# Shaping a minibinder for a DUF3298 protein

The target, a DUF3298 domain-containing protein from Bacillota: MVNQAAERIVNAKLMEMSQVKRLPEQPLDYTYTGDYEVVFFHKTLLELELNGYNYPFGAAHGMPSRMYAIINLSNGHMYSLQELFKPGSRYLEELSRLVGQQIKNDPQYAYVFPGSYTGIKADQLFYVTNEALHLVFAPYDIGPYAVGFPEFTIPFDDIMNIVNTEGEFWQSFH

The starting binder, 64 residues long: MEVTIRIRKEEEDDRIRVEFIIRDDDDTLRVIVYADDLRDALRAIAAILAALYASGIDFELSRR

Modelled complex:
């Protein structure tokens, strides 16, 4: 049966992953559940957006959380933002400049708190599509809670000078 | 084949529970793994999906 083949594959892979520990058989009193969406899938690159929600006791509202898993299905590697760019490039500086220009020039970002934007971090939330890099901020990073997760789109055409088109990451979806 | 992935943080022991639900016609396979943190959980997800993909199993991700 197809599920038996899938079970063998999954179990074999789990045996390889010694760092993933099996839990005790105890019930747990409370949980929080994260949801995911497929935000991009092309060639061997799969990108998942993982959303969670943590409600601190006594708070007026919960704190949403988000992560992106940028996965090459041919080898199981998860890409960092740095891996999209040429080694030694000043990619954080360039991305920071481009996002800063959008904040300054585009009325849709008028909500950004003065002085809150300090540039793009090495661990910035991001995902890609065929034509653009998408950079994502968490709530309160540069704006009010009600805005959610601010997102900036940078077309690859604007940054081809720093993108590593010979790199594994670029080639996973191009 | 349809694969659903459910992820939750276990408050009691601060581990991440990852559940893979794999459905094919009349059959359902459930696999539950636990990771020490979200990064390890994501690595488990990537590894499992990559293994299925490399084996030539056609699957779709679903959010049921």
């Amino acid at each position: 049966m197809v599920n038996q083949a899938a079970e063998r594959i999954v179990n074999a892979k789990l045996m390889e992953m010694s760092q993933v520990k099996r839990l005790p058989e105890q019930p747990l009193d409370y949980t929080y559940t994260g949801d995911y969406e497929v935000v991009f899938f092309h060639k061997t690159l799969l990108e998942l957006e993982l959303n969670g929600y943590n409600y601190p006791f006594g708070a007026a509202h919960g704190m949403p959380s988000r992560m992106y898993a940028i996965i090459n299905l041919s080898n199981g590697h998860m890409y960092s933002l740095q891996e999209l760019f040429k080694p030694g490039s000043r990619y954080l500086e360039e991305l920071s400049r481009l996002v800063g220009q959008q904040i300054k020039n585009d009325p849709q970002y008028a909500y950004v708190f003065p002085g809150s934007y300090t540039g793009i971090k090495a661990d910035q939330l991001f995902y890609v599509t065929n034509e653009a890099l998408h950079l994502v901020f968490a709530p309160y990073d540069i704006g009010p809670y009600a805005v959610g997760f601010p997102e900036f789109t940078i077309p690859f055409d604007d940054i081809m000078n720093i993108v590593n088109t010979e790199g594994e990451f670029w080639q996973s979806f191009h | 084949m349809e694969v659903t992935i459910r992820i939750r943080k276990e408050e009691e022991d601060d581990r991440i529970r990852v559940e893979f639900i794999i459905r094919d016609d009349d059959d359902t396979l459930r696999v539950i793994v636990y990771a020490d943190d979200l990064r390890d959980a994501l690595r488990a997800i990537a590894a499992i999906l990559a293994a299925l993909y490399a084996s030539g199993i056609d699957f779709e991700l679903s959010r049921r």

The site spans the target's N-terminal helix, the strand from Y30 to V38, and a patch running from M67 to M78. All structures and outcomes here are computed predictions, not measurements. Each mutant is made from, and compared with, the best so far, called the working design. Residues are the binder's unless marked as the target's.

## 1. E11R/D13L

The starting binder has no reliable pose, so E11 in strand 1 and D13 in the following loop have no known partners. Is E11R/D13L predicted to bind more strongly?

No, more weakly. Removing the two acids yields no dependable pose to explain why.

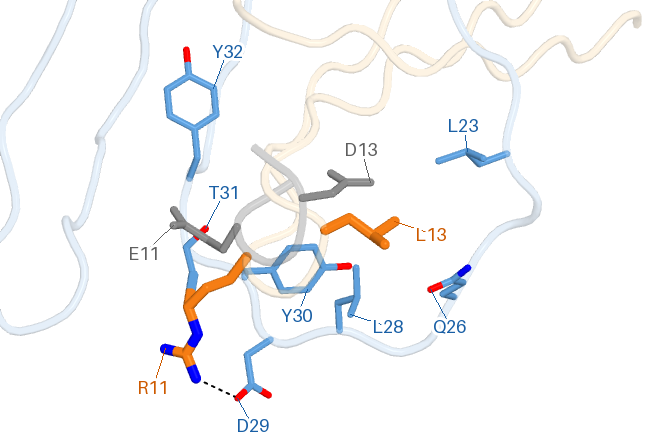
E11R/D13L near target L28, Y30 and Y32, with old side chains gray, new ones orange and target residues blue. Only one of the repeated predictions is pictured each time, with dashes for its possible hydrogen bonds; some don't hold up in repeat predictions, and the text doesn't count them.

## 2. A47E/A50R

Both alanines lie in the helix, with no assignable contacts. How does the charged pair A47E/A50R rate for predicted binding?

Harmful, most likely. The binder's placement remains uncertain, and so does the cause.

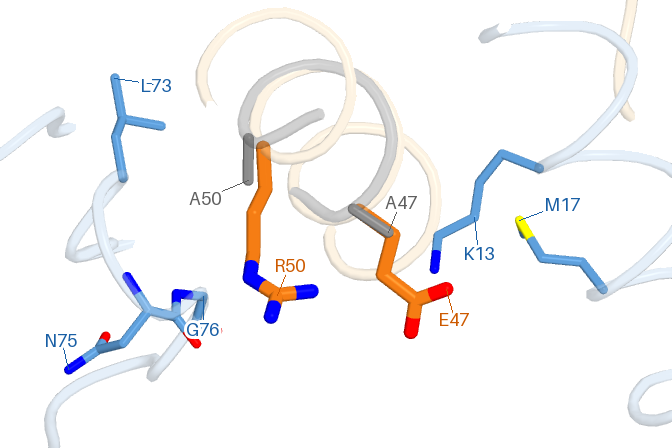
A47E/A50R near target K13, M17 and L73.

## 3. K9E/I45T

K9E reverses a charge in strand 1 and I45T makes the helix more polar, again at positions without known partners. What happens to complex formation?

It is predicted to be disfavoured. There are still no trustworthy contacts to interpret, and the starting design stays.

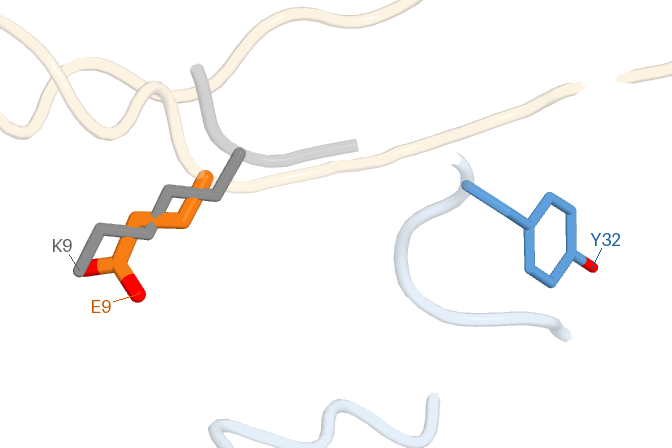
K9E near target Y32.

## 4. L42A/A50S/A54R

L42A/A50S/A54R alters three helix positions, none with established contacts. Is this a stronger or weaker candidate?

Far stronger, the model predicts, and it becomes the working design. A credible pose appears: A42 rests on target M67 and M78, S50 hydrogen-bonds to the backbone of target L73 and G76, and R54 meets target S74. Less bulk at 42 may let the helix settle while the serine hydroxyl anchors it, though the three changes share the credit.

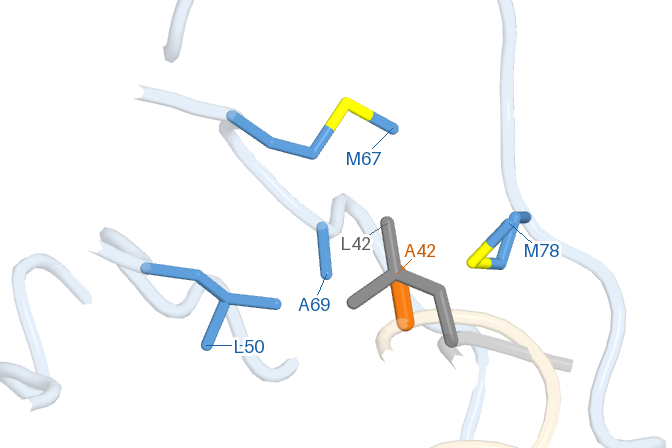
L42A near target L50, M67, A69 and M78.

## 5. I5W/R17V/V33Y

In the strands, I5 lies against target Y36, R17 grazes target Q26 and Y30, and V33 brushes target L14 and M17. What does I5W/R17V/V33Y do to the interaction?

Nothing notable is predicted, so it is not kept. W5 adds target L48 and Y33 presses on target L14, M17 and Q19, while V17 has no lasting partner. Lost contacts with target I9 and S65 may offset the extra aromatic packing.

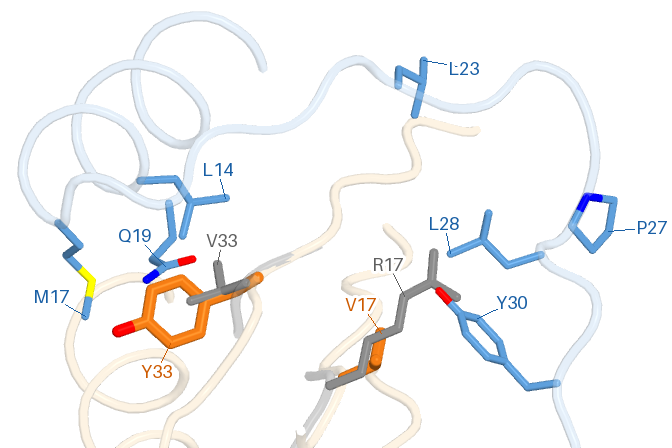
R17V/V33Y near target L14, M17, Q19 and Y30.

## 6. A42R/A46F/Y53M

Along the helix, A42 touches target M67 and M78, A46 target I71 and M78, and Y53 target L73 and S74. Does A42R/A46F/Y53M bind more strongly in the model?

No, far more weakly, and the pose is no longer reliable. Two large side chains in place of alanines probably crowd this close-fitting face, although losing the tyrosine may also matter.

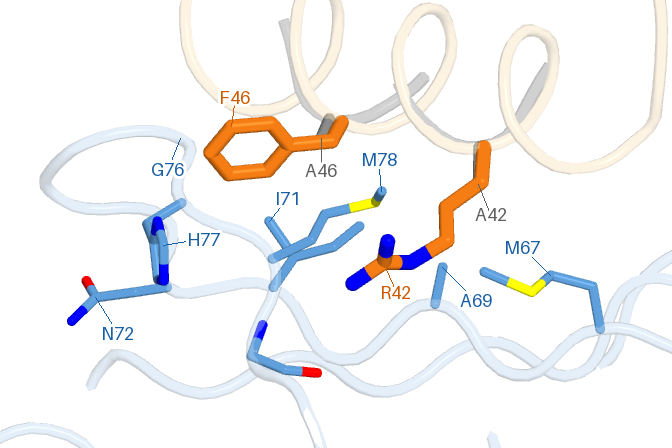
A42R/A46F laid onto the earlier pose, near target M67, I71 and M78.

## 7. K9M/E11T

In strand 1, K9 only skims target T31 and E11 has no regular partner. How does K9M/E11T rate for predicted binding?

Highly beneficial, and it becomes the working design. The pose shifts: M9 packs against target Y32 and L50 and forms a backbone hydrogen bond with target G34, while T11 touches target T31 and hydrogen-bonds to the backbone of target Y32. Strand 1 now pairs with the target's strand, plausibly because methionine suits the hydrophobic surface and threonine favours extended backbones.

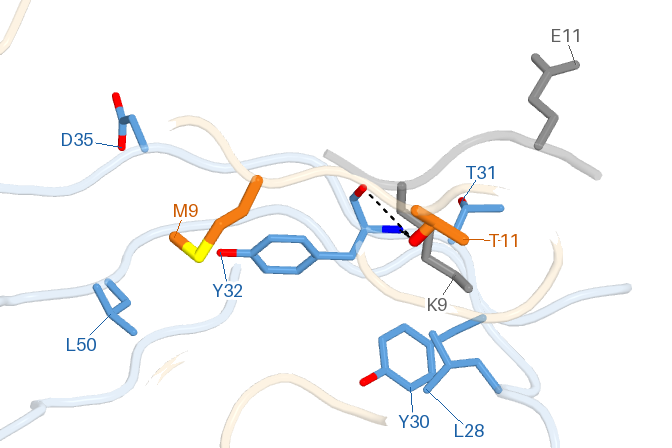
K9M/E11T near target T31, Y32 and L50, with the old binder laid onto the new pose.

## 8. D14G/A35E

Loop residue D14 touches target P27 and shares a backbone hydrogen bond with target L28, while A35 in strand 3 has no steady contact. How does D14G/A35E affect complex formation?

It is predicted to be favoured, and both changes carry forward. G14 keeps the hydrogen bond, E35 grazes target M17, and I16 gains packing on target L28 and Y32. Glycine's flexibility may help the loop seat its neighbour.

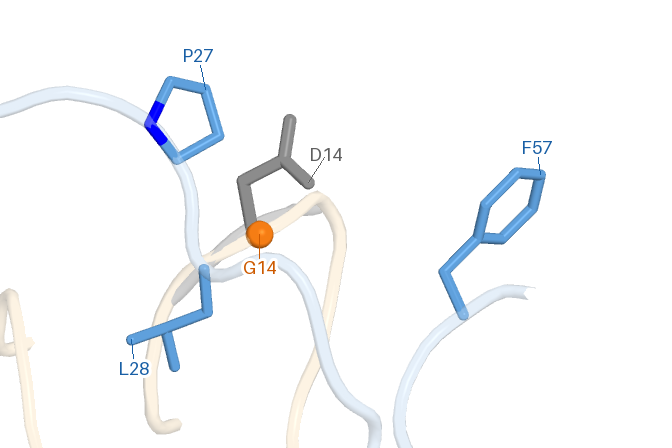
D14G near target P27, L28 and F57.

## 9. G14L/R63K

G14 bonds to target L28 through its backbone. Near the C-terminus, R63 forms salt bridges with target D35 and E37 and a hydrogen bond to target Y36. Is G14L/R63K a stronger or weaker candidate?

Weaker, by prediction. K63 preserves those interactions, whereas L14 trades its hydrogen bond for contact with target F57, and I5 loses its bond to target Y36. The loop change looks the likelier cause.

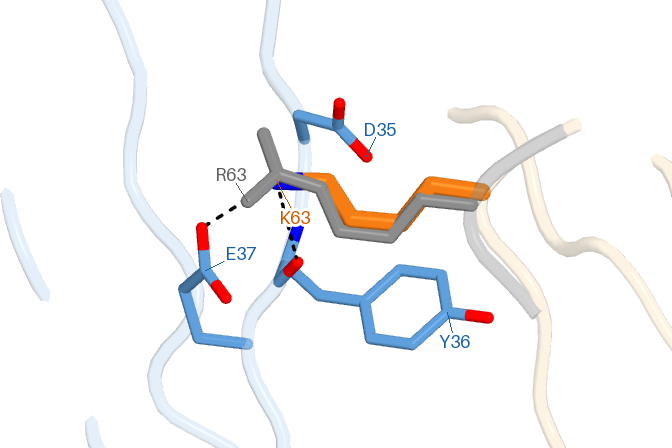
R63K near target D35, Y36 and E37.

## 10. V3L/R43K

V3 in strand 1 just reaches target N3, and R43 in the helix leans on target M78. What does V3L/R43K do to the interaction?

It is expected to hold steady, and the working design stays. L3 makes only glancing contacts, and K43 still meets target M78, presumably because lysine offers a similar aliphatic stem.

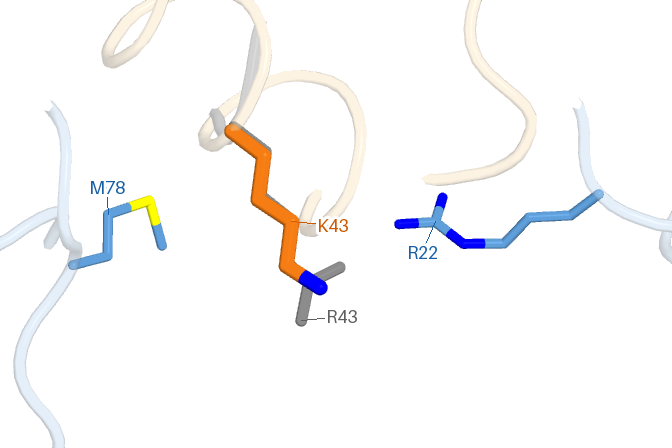
R43K near target R22 and M78.

## 11. E10D/D24Q/L29V

E10 in strand 1 rests on target T33, loop residue D24 grazes target V2 and N3, and L29 in strand 3 covers target V2 and E7. Is E10D/D24Q/L29V a stronger predicted binder?

No, much weaker. Q24 packs on target N3, but D10 scarcely reaches target T33, V29 loses target V2, and the bond from I5 to target Y36 goes. Shorter side chains may be responsible, and aspartate also suits strands poorly.

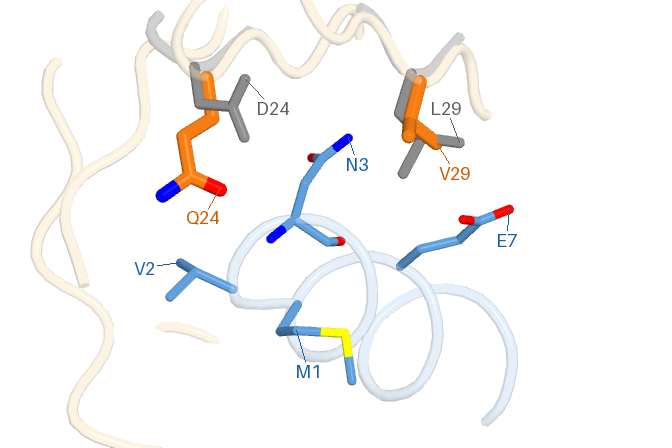
D24Q/L29V near target V2, N3 and E7.

## 12. R39F/R63P

R39 in the helix brushes target M67 and M78, while R63 pairs with target D35 and E37. How does R39F/R63P rate for predicted binding?

Neutral, most likely, and it is set aside. F39 packs against both methionines, while P63 gives up every steady contact. Either gain and loss cancel, or neither matters much.

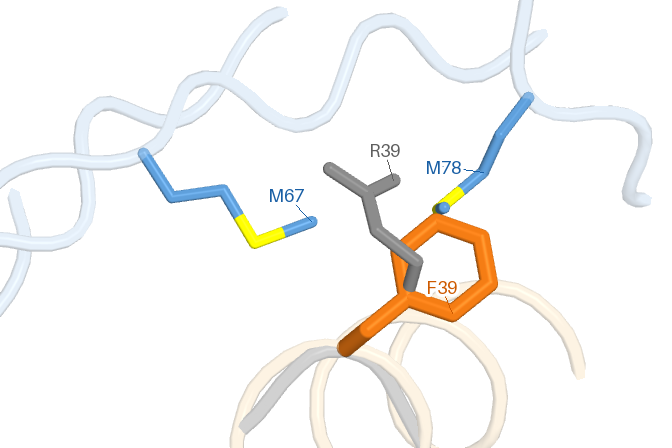
R39F near target M67 and M78.

## 13. I22L/R23E

In strand 2, I22 lightly touches target V10 and R23 has no steady partner. How does I22L/R23E affect complex formation?

It is predicted to be unaffected, so neither change is kept. L22 grazes target A6 and V10, and E23 stays unengaged, suggesting that both positions are peripheral.

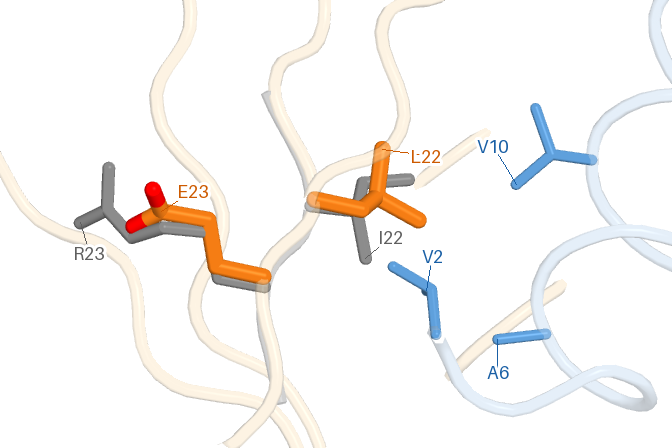
I22L/R23E near target V2, A6 and V10.

## 14. D37E/A42R

Loop residue D37 skims target L28, and A42 sits against target M78. Is D37E/A42R a stronger or weaker candidate?

Weaker, the model suggests. Yet E37 gains a backbone hydrogen bond with target Q19, and R42 keeps its contact while bonding to the backbone of target Y68. The contacts do not explain the decline, though placing a bulky charge beside hydrophobic residues may be costly.

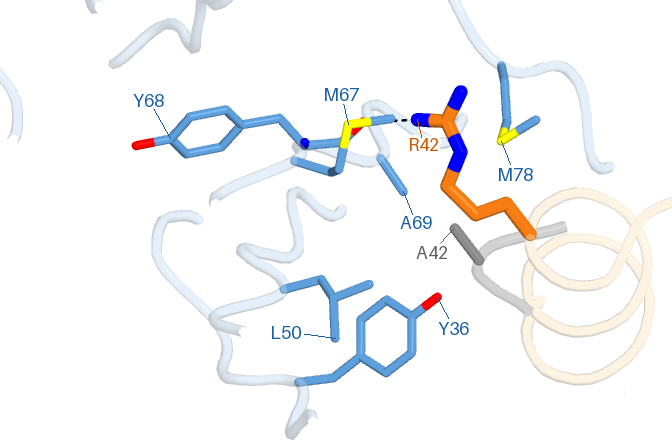
A42R near target M67, Y68 and M78.

## 15. V3L/D36P/D37N

V3 grazes target N3. In the loop before the helix, D36 forms a salt bridge with target R22 and D37 brushes target L28. What does V3L/D36P/D37N do to the interaction?

Little is predicted to change, and the working design stands. L3 meets target V2, P36 rests on target E25, and N37 remains marginal. The salt bridge seems replaceable in this combination.

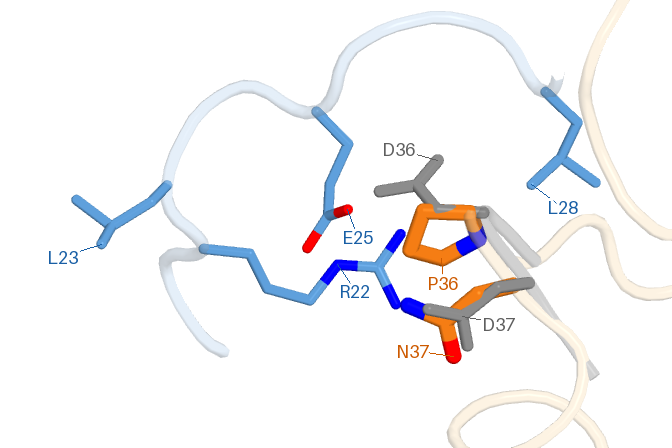
D36P/D37N near target R22, E25 and L28.

## 16. L29M/L38F

L29 covers target V2 and E7, and L38 in the helix fits against target Y32 and M67. Does L29M/L38F bind more strongly in the model?

No, far more weakly. F38 adds target L50, but M29 loses target V2, as valine did, and F59 leaves target L73. The ring may be too bulky, or leucine's shape at 29 may matter.

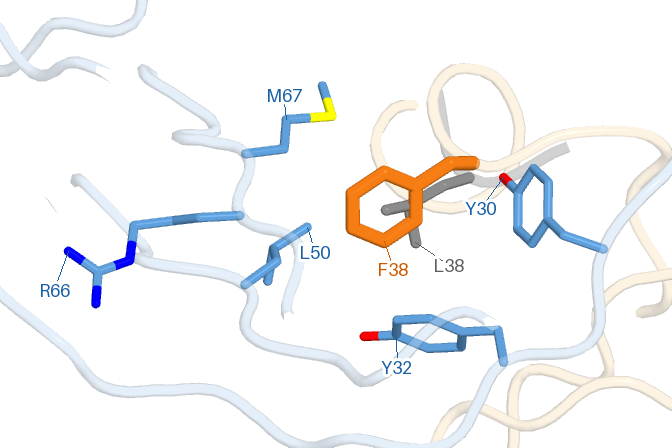
L38F near target Y32, L50 and M67.

## 17. M9F/G14D

M9 touches target L50 and bonds to the backbone of target G34, while G14 bonds to target L28. How does M9F/G14D rate for predicted binding?

Very harmful. F9 keeps its contacts and adds target Y32 and D35, but D14 exchanges its hydrogen bond for contact with target P27, and I16 leaves target L28. Restoring aspartate may undo the loop's fit, and the rigid ring may strain the paired strands.

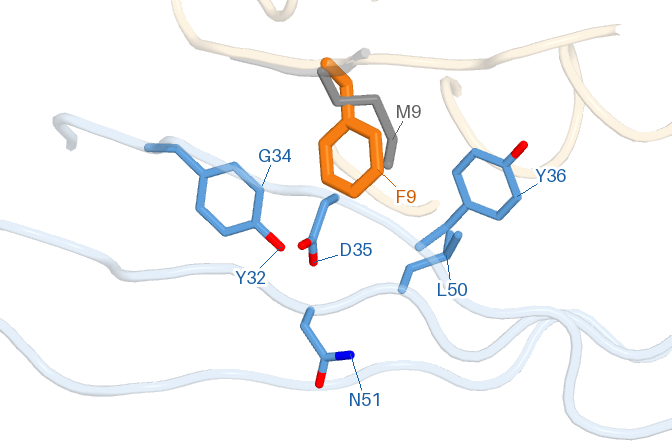
M9F near target Y32, G34, D35 and L50.

## 18. M9I/L52Q

M9 reaches target L50, and L52 in the helix nestles against target A6, I9 and V10. How does M9I/L52Q affect complex formation?

It is predicted to be strongly disfavoured. I9 keeps the backbone bond but touches target Y32 instead of L50, and Q52 only grazes target A6 and I9. Isoleucine probably lacks methionine's reach, while polar glutamine is a poor match for the hydrophobic patch.

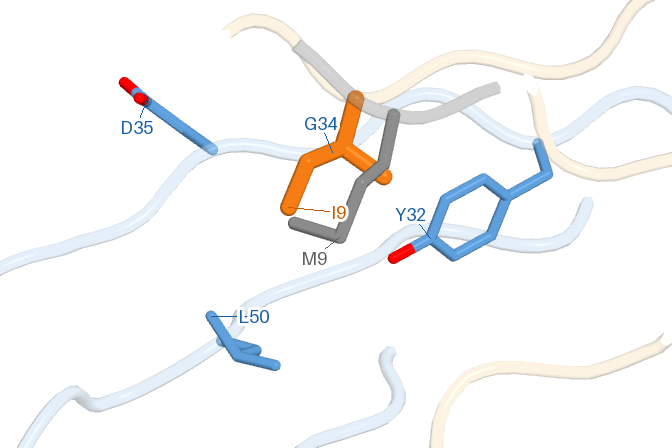
M9I near target Y32, G34 and L50.

## 19. D24N/R54H

D24 brushes target V2 and N3. R54 rests on target S74, close to the like charge of target K13. Is D24N/R54H a stronger or weaker candidate?

Much weaker, by prediction. N24 packs on target V2 and hydrogen-bonds to target N3, and H54 bonds to the backbone of target S74, while I48 loses target K13. With new bonds formed and a likely repulsion removed, the contacts leave so large a drop unexplained.

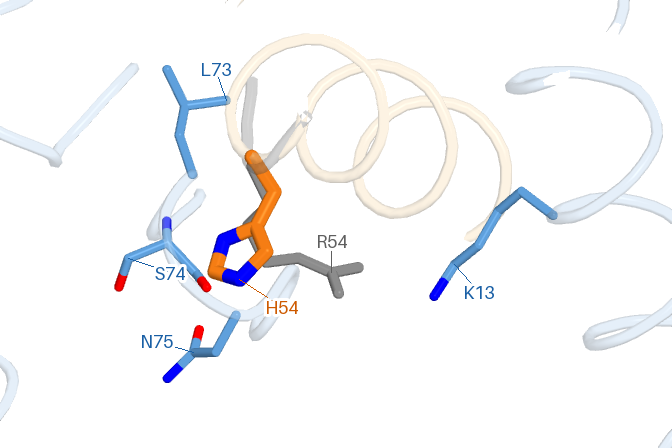
R54H near target K13, L73 and S74.

## What the target wants

The best design is mutant 8, which carries K9M/E11T/D14G/A35E/L42A/A50S/A54R and is predicted to bind far better than the start: MEVTIRIRMETEDGRIRVEFIIRDDDDTLRVIVYEDDLRDAARAIAAILSALYRSGIDFELSRR

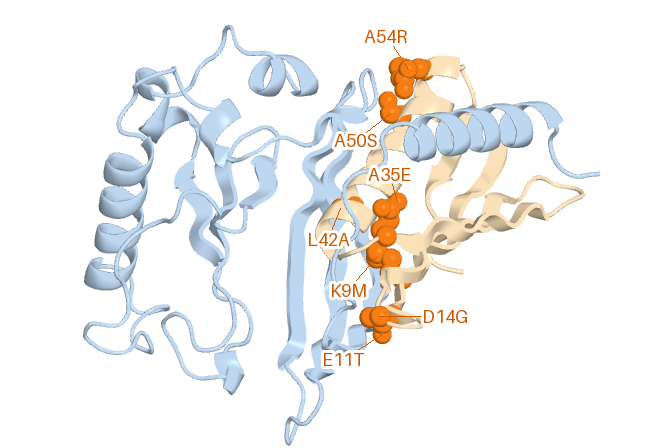
The final complex, with the target pale blue, the binder pale orange and side chains that differ from the start as orange spheres.

The predictions favour a binder that pairs its first strand with target Y32 to Y36, using flexible, hydrophobic methionine at 9, threonine at 11 and glycine in the loop at 14. They favour a helix with small residues at 42 and 46 against target M78, a hydroxyl at 50 for the backbone of target L73 and G76, and arginine at 54. Hydrophobic I48 and L52 cover the target's N-terminal helix, with leucines at 29 and 38 completing the fit.

Every mutant combines changes, so these preferences are inferences. They argue against bulk at 42 and 46, a side chain at 14, a polar residue at 52 and replacing D24. Positions 3, 22, 23, 36, 43 and 63 appear more forgiving, and extra contacts alone do not ensure better predicted binding.